Target, a DNA cytosine methyltransferase from Bacillota: MRKEWRFGRPQRILYSFEIMKILELFAGTRSIGKAFESQEHEVFSVEWDKKHKNIDWYADIGKISAVEILEKFGKPDVIWASPDCSSYSIAAISHHRKKESDGNLAPVSDYAKFCDEVNQHVLRLIEELNPKYYFIENPRSGMRKMNFMKGLPRYTVTYCQYGDTRMKPTDIWTNHPSPRFKPMCKNGAPCHVSAPRGSKTGTQGLKGSVERSRIPEKLCKHIVSICEMKASEKDE

Starting binder, a nanobody numbered sequentially along its chain: QLQLVESGGGLVQAGGSMRLSCAASGTFSLYSMGWHRQAPGKQRELVAKIILGIEDYDDSVKGRFTISRDNTKNTVYLQMNSLKVEDTAVYYCAAEDFYDIGKEYWGQGTQVTVSS

Structure prediction before any mutation:
Amino acid sequence: MRKEWRFGRPQRILYSFEIMKILELFAGTRSIGKAFESQEHEVFSVEWDKKHKNIDWYADIGKISAVEILEKFGKPDVIWASPDCSSYSIAAISHHRKKESDGNLAPVSDYAKFCDEVNQHVLRLIEELNPKYYFIENPRSGMRKMNFMKGLPRYTVTYCQYGDTRMKPTDIWTNHPSPRFKPMCKNGAPCHVSAPRGSKTGTQGLKGSVERSRIPEKLCKHIVSICEMKASEKDE
Amino acid sequence: QLQLVESGGGLVQAGGSMRLSCAASGTFSLYSMGWHRQAPGKQRELVAKIILGIEDYDDSVKGRFTISRDNTKNTVYLQMNSLKVEDTAVYYCAAEDFYDIGKEYWGQGTQVTVSS
């Protein structure tokens, strides 16, 4: 009885998904890549910082081309990008940017210009590679106000809704038609532990930056599941 | 600096199908590509647009028209199904520079005529 049940498990038969190819940009700890690999999908991880392990290609993402990606990996079905650009943070805006009359945060420092160029390059890679789904993740900050981002579909999640102790409001831009993210929680709700303002153990710091950049496992599994499901046909 | 050339228009009976093509050439950038139409005596109106795989349609064509993009050919398509007489118009391909708001490029248009 157990052998027949495992042998004919209906959940594997009922899921009509194909093995997907995932391009993981700014891979870091590979939280997303590991979640896709756990469901036997192919992942190609790109990261510039050699401190990160198990990266397929160490490269400056602002300088790589779609042709190089096609040669090394092929056409991705999903692109995940989590650029770590602090020039968009509330604390950094006055130093790196000037607010324009339309609300755009124009870059004034070389670092802010670099951040914008990298993110614009990511958009060009997504357009050229034409994946079924893309996801661009960044902590909720000034990036949502940039003219090159504000016209794209955006969702905000809180990590505590996905099993993390941190609230950590996070923006996700995606073309997925129905990503079904859980509603944001509010600061101080019982699902998380609030970080004190001015805490020495806040979200910034060298050793803490690796841990703070981790994506909750439940969120990663959710991303995998919405990429595996067939979306409803539009008006058919 | 961007040139757009439409093709595929013509005469079709109501209920029929037609595919329009728009080949793009010129300056490299990120463009929101789309189709507009202008019926006789009417103002030009957006029909469909696409950028980063995100499709947007006018309500009058949802479920009947499909926009798509082939980046290897720099070509955008409009597949028009279940055509109605009110779809009769000149159809224009348009590109809007995603980074330079207000910078637009237009094709010369192709006539679509739907007969009853």
């Amino acid at each position: 009885m157990r052998k027949e049940w495992r042998f004919g498990r209906p959940q594997r038969i009922l899921y009509s998904f194909e093995i997907m190819k995932i391009l993981e940009l700014f891979a870091g700890t590979r939280s997303i890549g590991k979640a896709f690999e756990s469901q036997e999908h192919e992942v190609f991880s790109v990261e510039w910082d050699k401190k990160h392990k198990n990266i397929d290609w160490y490269a400056d993402i602002g300088k790589i081309s779609a042709v190089e990606i096609l040669e090394k990996f092929g056409k991705p079905d999903v692109i995940w990008a989590s650029p770590d650009c602090s020039s968009y943070s509330i604390a950094a805006i006055s130093h790196h940017r000037k607010k324009e009359s339309d609300g755009n945060l124009a870059p004034v420092s070389d670092y802010a210009k670099f951040c914008d160029e990298v993110n614009q390059h990511v958009l060009r890679l997504i357009e050229e590679l034409n994946p079924k789904y893309y996801f661009i993740e960044n902590p909720r900050s000034g990036m949502r106000k940039m003219n090159f981002m504000k016209g794209l579909p955006r969702y905000t999640v809180t990590y505590c809704q996905y099993g993390d102790t941190r609230m950590k409001p996070t923006d996700i831009w995606t073309n997925h038609p129905s990503p079904r993210f859980k509603p944001m929680c509010k600061n101080g709700a019982p699902c998380h532990v609030s970080a004190p303002r001015g805490s020495k153990t806040g979200t910034q710091g060298l050793k803490g930056s690796v841990e703070r950049s981790r994506i909750p496992e439940k969120l990663c599994k959710h991303i995998v599941s919405i990429c595996e499901m067939k979306a409803s046909e539009k008006d058919e | 600096q961007l040139q757009l050339v439409e093709s595929g228009g013509g005469l079709v009976q109501a209920g029929g199908s037609m595919r329009l093509s728009c080949a793009a050439s010129g300056t490299f950038s990120l463009y929101s590509m789309g189709w507009h139409r202008q019926a006789p005596g009417k103002q030009r109106e957006l029909v469909a647009k696409i950028i980063l795989g995100i499709e947007d349609y006018d309500d009058s064509v949802k479920g009947r028209f499909t926009i798509s993009r082939d980046n290897t050919k720099n070509t955008v398509y409009l597949q028009m199904n279940s055509l109605k007489v009110e779809d009769t118009a000149v159809y224009y391909c348009a590109a809007e520079d995603f980074y330079d708001i207000g910078k637009e490029y237009w094709g010369q248009g192709t006539q679509v005529t739907v007969s009853s």

The structures and the effect of each sequence change are computed predictions, not measurements.

## Variant 1

Problem: How does the binder fare with Ile51→His/Leu52→Val, both in CDR2?

Solution: It ranks far lower, so the starting design remains the parent sequence. Ile51 only grazes the target, but Leu52 nestles among target Leu123, Ile126, Glu127, Tyr134 and Leu152. The shorter valine may underfill this mostly hydrophobic patch, although the variant has no reliable pose to check.

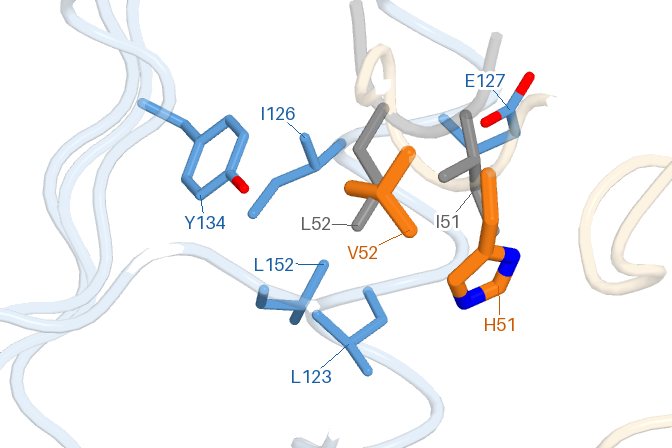
Ile51→His/Leu52→Val, with old side chains in gray, new ones in orange, and target Leu123, Ile126, Glu127, Tyr134 and Leu152 in blue. In every panel, a dashed line is a polar contact in that particular model; the text counts only contacts that most of the models share.

## Variant 2

Problem: What follows from Phe28→Pro/Tyr99→Asp, in CDR1 and CDR3?

Solution: A predicted gain, and this becomes the parent sequence. Tyr99 lies against target Gln120 and Phe148 and hydrogen-bonds to the Gln120 backbone; Asp99 instead forms a salt bridge with target Arg124. Binder position 28 only skims the surface with either residue.

The pose also shifts. Binder Ser29 gains a hydrogen bond to target Glu128, and binder Tyr31 gains one to the backbone of target Phe148, while binder Leu30 and Leu52 lose contact with target Glu127. The new charge pair is a plausible cause of the gain, but neither swap is tested alone.

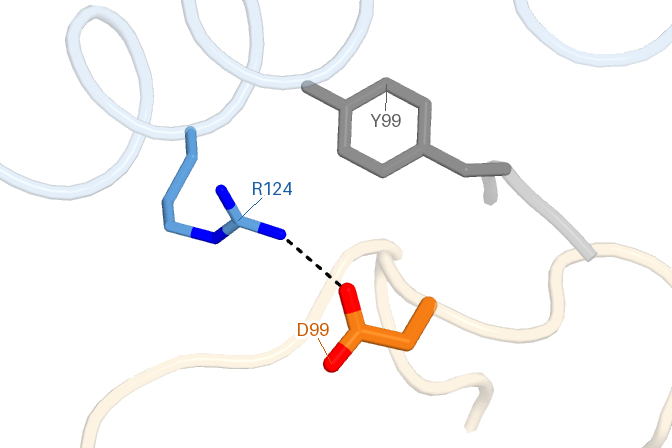
Tyr99→Asp beside target Arg124, with the old binder laid onto the new pose.

## Variant 3

Problem: What is the effect of Glu55→Lys/Lys103→Asn, in CDR2 and CDR3?

Solution: The pair is predicted to be very damaging and is dropped. Neither original residue touches the target consistently, and the variant cannot be placed with confidence. The contacts do not explain this loss.

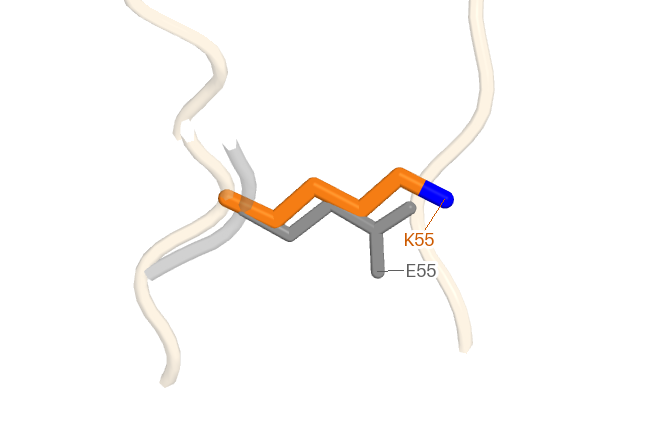
Glu55→Lys laid onto the parent pose, with no target residue near enough to draw.

## Variant 4

Problem: Where does Ile51→Met/Leu52→Val, in CDR2, rank?

Solution: Far below the parent sequence, which stays. In the parent, Ile51 rests on target Leu152, and Leu52 meets target Leu123, Ile126, Tyr134 and Leu152. The new pose is uncertain, but both replacements are nonpolar, which suggests that shape matters here as well as hydrophobicity.

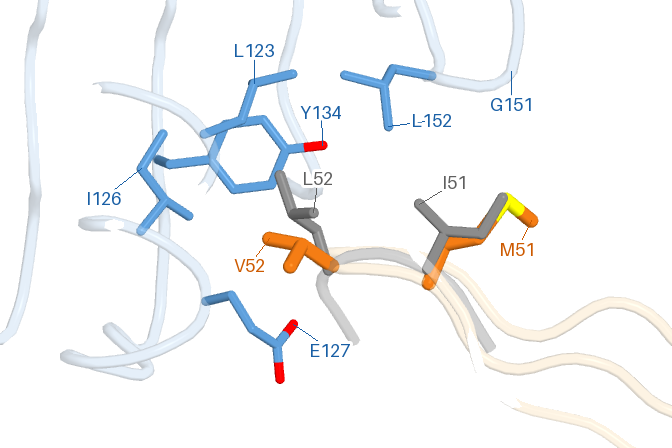
Ile51→Met/Leu52→Val laid onto the parent pose, near target Leu123, Ile126, Tyr134 and Leu152.

## Variant 5

Problem: What does Tyr31→Leu/Leu52→Ser, in CDR1 and CDR2, do to the complex?

Solution: It is predicted to destabilize the complex greatly and is not kept. No dependable pose emerges. Leucine's side chain cannot hydrogen-bond to the backbone of target Phe148 as Tyr31 does, and the small, polar serine is probably a poor match for the hydrophobic patch around binder Leu52.

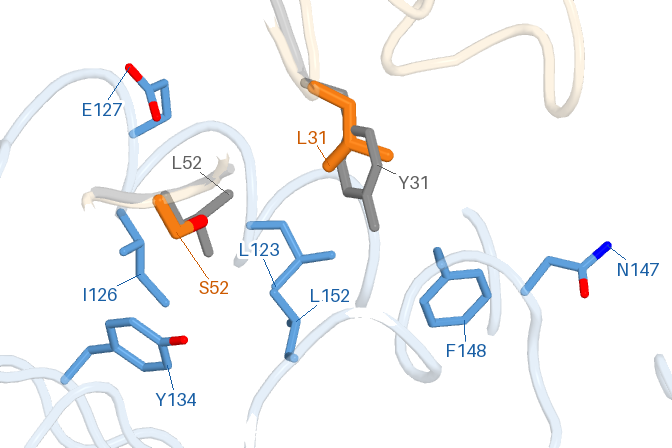
Tyr31→Leu/Leu52→Ser laid onto the parent pose, near target Leu123, Tyr134, Phe148 and Leu152.

## Variant 6

Problem: How does Gly53→Lys/Phe98→Val, in CDR2 and CDR3, compare with the parent sequence?

Solution: It is predicted to bind much worse and is set aside. Gly53 brushes target Glu127, while Phe98 lies across target Leu123, Arg124 and Glu127. Valine may cover too little of that helix, or lysine may crowd a spot suited to glycine; the variant's placement is too uncertain to tell.

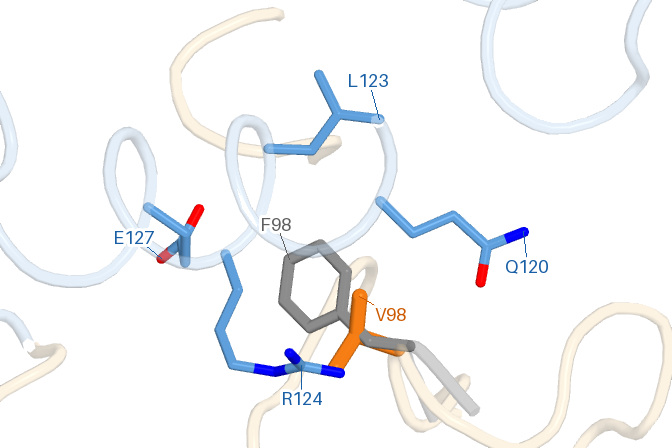
Phe98→Val laid onto the parent pose, with target Gln120, Leu123, Arg124 and Glu127.

## Variant 7

Problem: What happens with Phe98→Val/Asp99→Asn, both in CDR3?

Solution: A large predicted loss leaves the parent sequence in place. Val98 still reaches target Arg124 but loses the ring's contacts with target Leu123 and Glu127. Asn99 offers that arginine a neutral hydrogen bond in place of a salt bridge. Elsewhere, binder Tyr31 and Leu52 gain some packing and framework Arg69 loses some. Reduced helix coverage and the missing charge may both contribute.

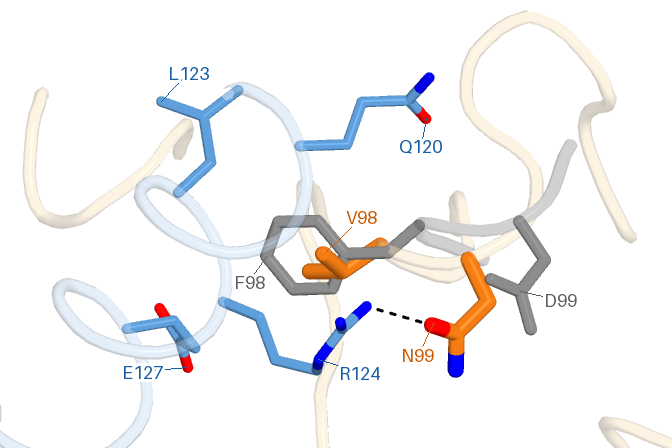
Phe98→Val/Asp99→Asn beside target Gln120, Leu123, Arg124 and Glu127.

## Variant 8

Problem: How does the binder respond to Ser29→Asp/Phe98→Ser, in CDR1 and CDR3?

Solution: It ranks far lower, and neither swap is kept. Ser29 hydrogen-bonds to target Glu128, so aspartate could bring like charges together. Serine at binder position 98 removes the ring that covers target Leu123. Without a trustworthy pose, both explanations remain inferences.

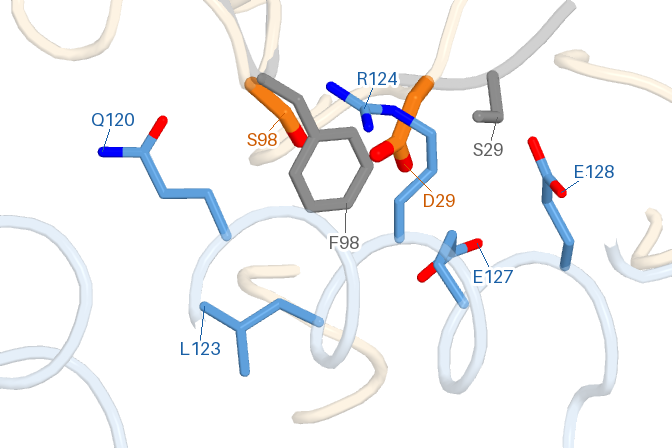
Ser29→Asp/Phe98→Ser laid onto the parent pose, near target Leu123, Arg124, Glu127 and Glu128.

## Variant 9

Problem: What is predicted for Ile51→Leu/Ile54→Trp, in CDR2?

Solution: Much worse binding is predicted, so the parent sequence stands. Ile51 touches target Leu152, and Ile54 fits against target Tyr134, Pro153 and Asn175. Tryptophan may be too bulky there, and leucine branches differently from isoleucine, but the variant's contacts are unresolved.

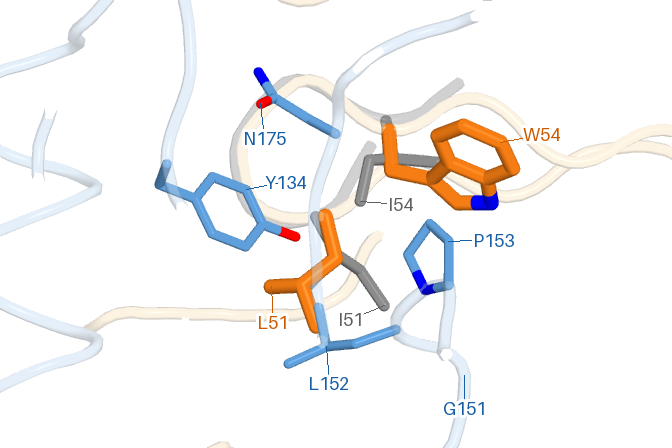
Ile51→Leu/Ile54→Trp with target Tyr134, Leu152, Pro153 and Asn175.

## Variant 10

Problem: What comes of Ile51→Val/Leu52→Lys, in CDR2?

Solution: These swaps are predicted to be severely damaging and are discarded. The binder finds no convincing pose. Lysine would bring a charge into the hydrophobic patch that Leu52 occupies, probably at the cost of shedding water, while valine shortens the side chain reaching target Leu152.

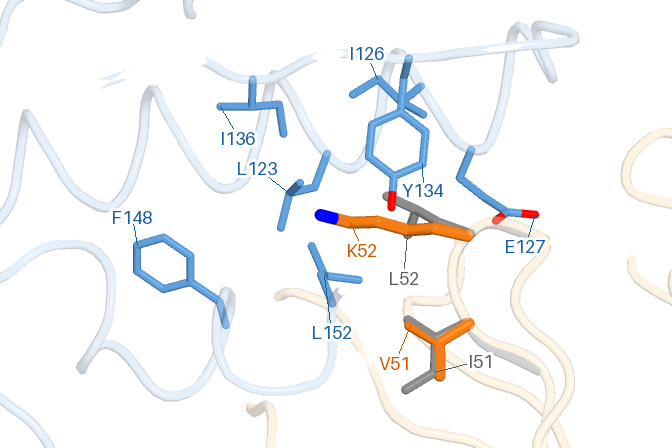
Ile51→Val/Leu52→Lys laid onto the parent pose, near target Leu123, Ile126, Tyr134 and Leu152.

## Variant 11

Problem: How does Ile54→Val/Phe98→Met, in CDR2 and CDR3, fare?

Solution: It ranks far lower and is not carried forward. Valine trims the side chain facing target Tyr134 and Pro153, and methionine replaces a flat ring on the target helix with a flexible chain. No clear pose results, but keeping both positions hydrophobic appears insufficient.

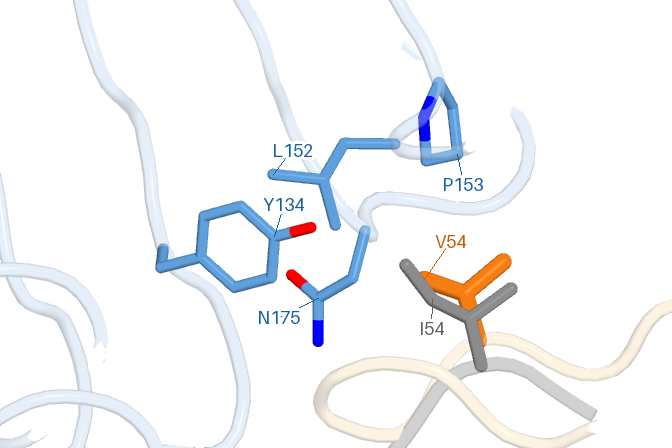
Ile54→Val beside target Tyr134, Leu152, Pro153 and Asn175.

## Variant 12

Problem: What is the effect of Ser29→Thr/Tyr31→Lys, both in CDR1?

Solution: The pair is predicted to be advantageous and enters the parent sequence. Thr29 keeps serine's hydrogen bond to target Glu128 and, with its extra methyl group, also lies against target Arg124 and Glu127. Where Tyr31 bonds to the backbone of target Phe148 alone, Lys31 bonds to the backbones of target Asn147, Phe148 and Lys150 and leans on Phe148.

Here a target helix gives way to a loop, and exposed carbonyl oxygens at a helix end generally suit lysine's positive tip. Binder Leu52 also regains a backbone hydrogen bond with target Glu127, binder Ile101 meets target Asn147, and binder Phe98 loses touch with Glu127. Either swap, or both, could account for the gain.

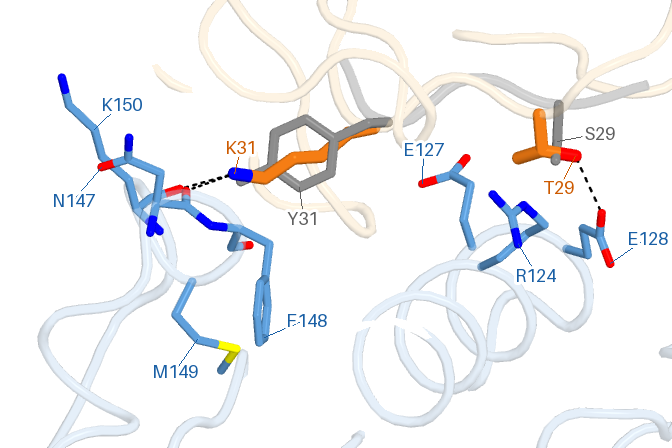
Ser29→Thr/Tyr31→Lys with target Arg124, Glu127, Glu128, Asn147, Phe148 and Lys150.

## Variant 13

Problem: What follows from Leu30→Ile/Lys31→Trp, in CDR1?

Solution: The predicted loss is large, and the parent sequence is retained. Trp31 settles against target Leu123, Phe148 and Leu152 but makes none of lysine's backbone hydrogen bonds. Binder position 30 has little contact either way, while its neighbour Thr29 loses its bond to target Glu128 and its packing with target Arg124 and Glu127. Added nonpolar contact apparently cannot replace this polar network.

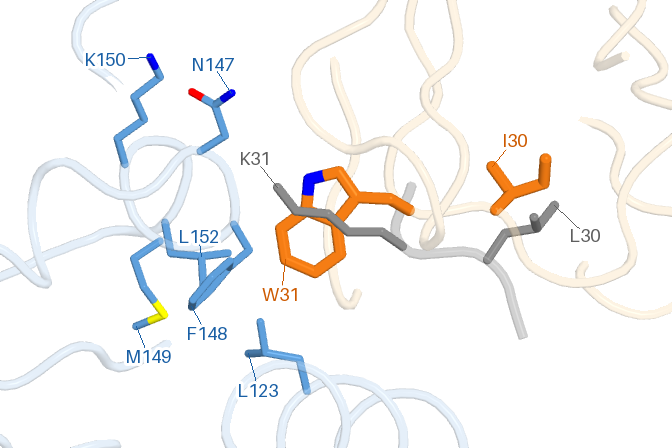
Leu30→Ile/Lys31→Trp near target Leu123, Asn147, Phe148, Lys150 and Leu152.

## Variant 14

Problem: What does Lys31→Met/Ile51→Gln, in CDR1 and CDR2, do to the complex?

Solution: Strong destabilization is predicted, so both swaps are dropped. Methionine resembles lysine in shape but lacks the amino group that bonds to the target backbone. Glutamine would put a polar amide against target Leu152. Either could matter, though the pose is undetermined.

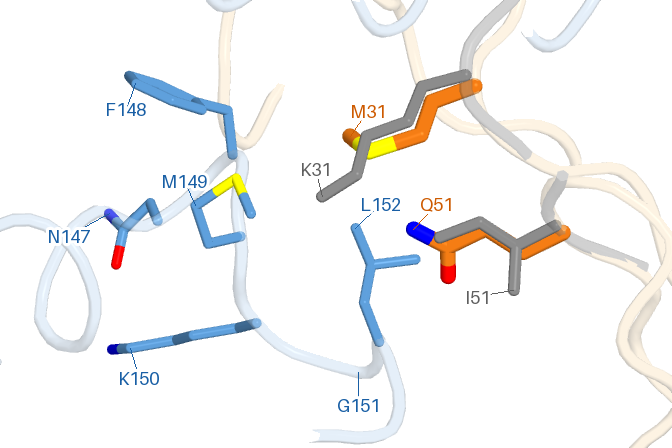
Lys31→Met/Ile51→Gln beside target Asn147, Phe148, Lys150 and Leu152.

## Variant 15

Problem: Where does Ile54→Met/Phe98→Ser, in CDR2 and CDR3, rank?

Solution: Much lower, leaving the parent sequence unchanged. The variant cannot be positioned reliably. Serine probably forfeits the contacts of Phe98 with target Leu123 and Arg124, and unbranched methionine may fit target Tyr134, Pro153 and Asn175 less snugly than isoleucine.

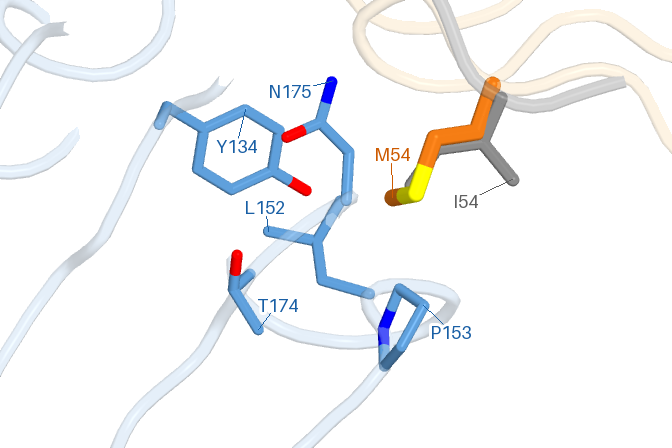
Ile54→Met laid onto the parent pose, near target Tyr134, Pro153 and Asn175.

## Variant 16

Problem: What happens with Lys31→Tyr/Ile51→Gln, in CDR1 and CDR2?

Solution: The variant is predicted to bind far worse and is set aside. Its pose is unclear, but tyrosine in the earlier parent reaches less of the target backbone than lysine does. Glutamine again replaces a nonpolar partner of target Leu152, so the reversion alone cannot be blamed.

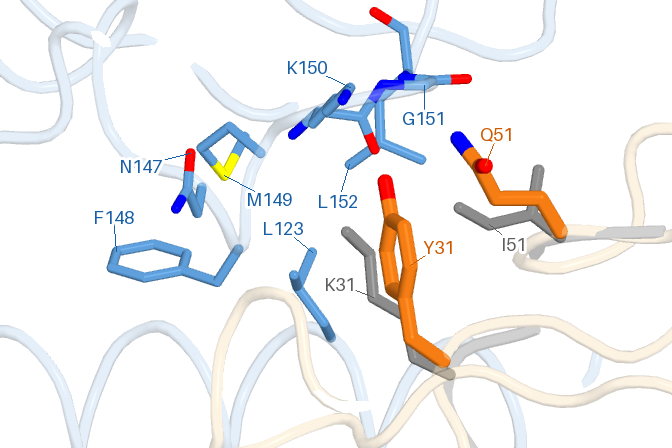
Lys31→Tyr/Ile51→Gln laid onto the parent pose, near target Asn147, Phe148, Lys150 and Leu152.

## Variant 17

Problem: How does the binder fare with Ile51→His/Phe98→Trp, in CDR2 and CDR3?

Solution: It suffers a large predicted loss, and neither swap is kept. His51 still touches target Leu152, and Trp98 keeps the contacts with target Leu123 and Arg124 while adding Gln120. However, the unchanged binder Lys31 loses its bonds to the backbones of target Asn147, Phe148 and Lys150. The larger rings may disturb the fit some distance away.

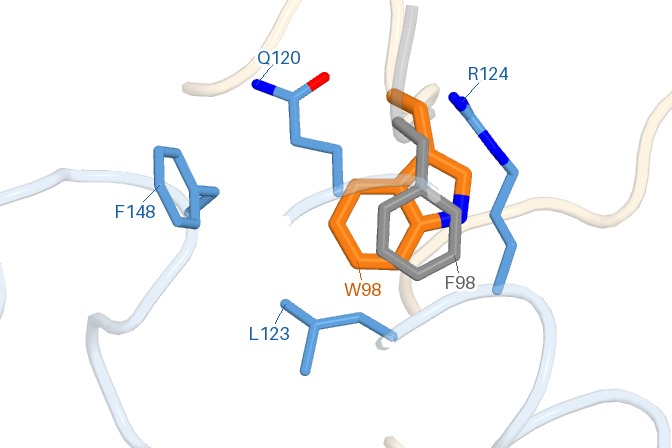
Phe98→Trp with target Gln120, Leu123, Arg124 and Phe148.

## The resulting design

Variant 12 is the best overall. It carries Phe28→Pro/Ser29→Thr/Tyr31→Lys/Tyr99→Asp, ranks far higher than the start and has a confidently predicted interface.

Its sequence: QLQLVESGGGLVQAGGSMRLSCAASGTPTLKSMGWHRQAPGKQRELVAKIILGIEDYDDSVKGRFTISRDNTKNTVYLQMNSLKVEDTAVYYCAAEDFDDIGKEYWGQGTQVTVSS

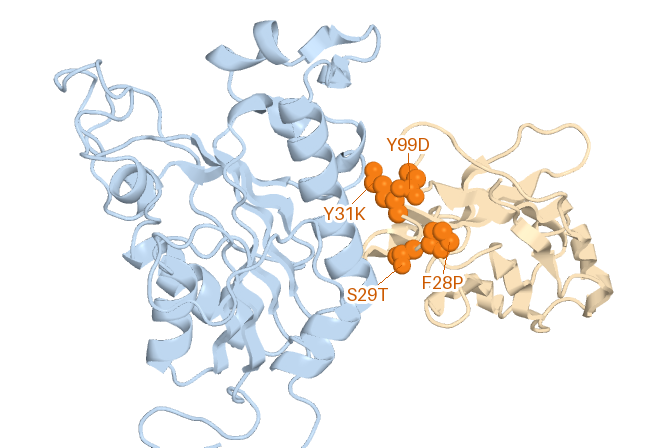
The whole final complex, with the target in pale blue, the binder in pale orange and side chains that differ from the start as orange spheres.

## What this target wants

The predictions favor a closely fitted hydrophobic centre in CDR2: Ile51 on target Leu152, Leu52 among target Ile126, Tyr134 and Leu152, and Ile54 against target Tyr134, Pro153 and Asn175. In CDR3, Phe98 covers target Leu123 and Arg124, and Ile101 meets target Asn147 and Phe148.

Around this centre they favor matched polar groups: a lysine at binder position 31 for the target backbone at Asn147, Phe148 and Lys150, a small hydroxyl side chain at 29 for target Glu128, and an acid at 99 for target Arg124. The binder's framework Arg69 and Asn71, never swapped, engage target Glu127 through a salt bridge and hydrogen bonds.

Because the swaps come in pairs, lessons about single positions are inferences. Still, the predictions argue against an acid facing target Glu128, against removing the charge of binder Lys31 or Asp99, and against changing the size, shape or polarity of binder Ile51, Leu52, Ile54 or Phe98, since every variant that alters one of these ranks far lower.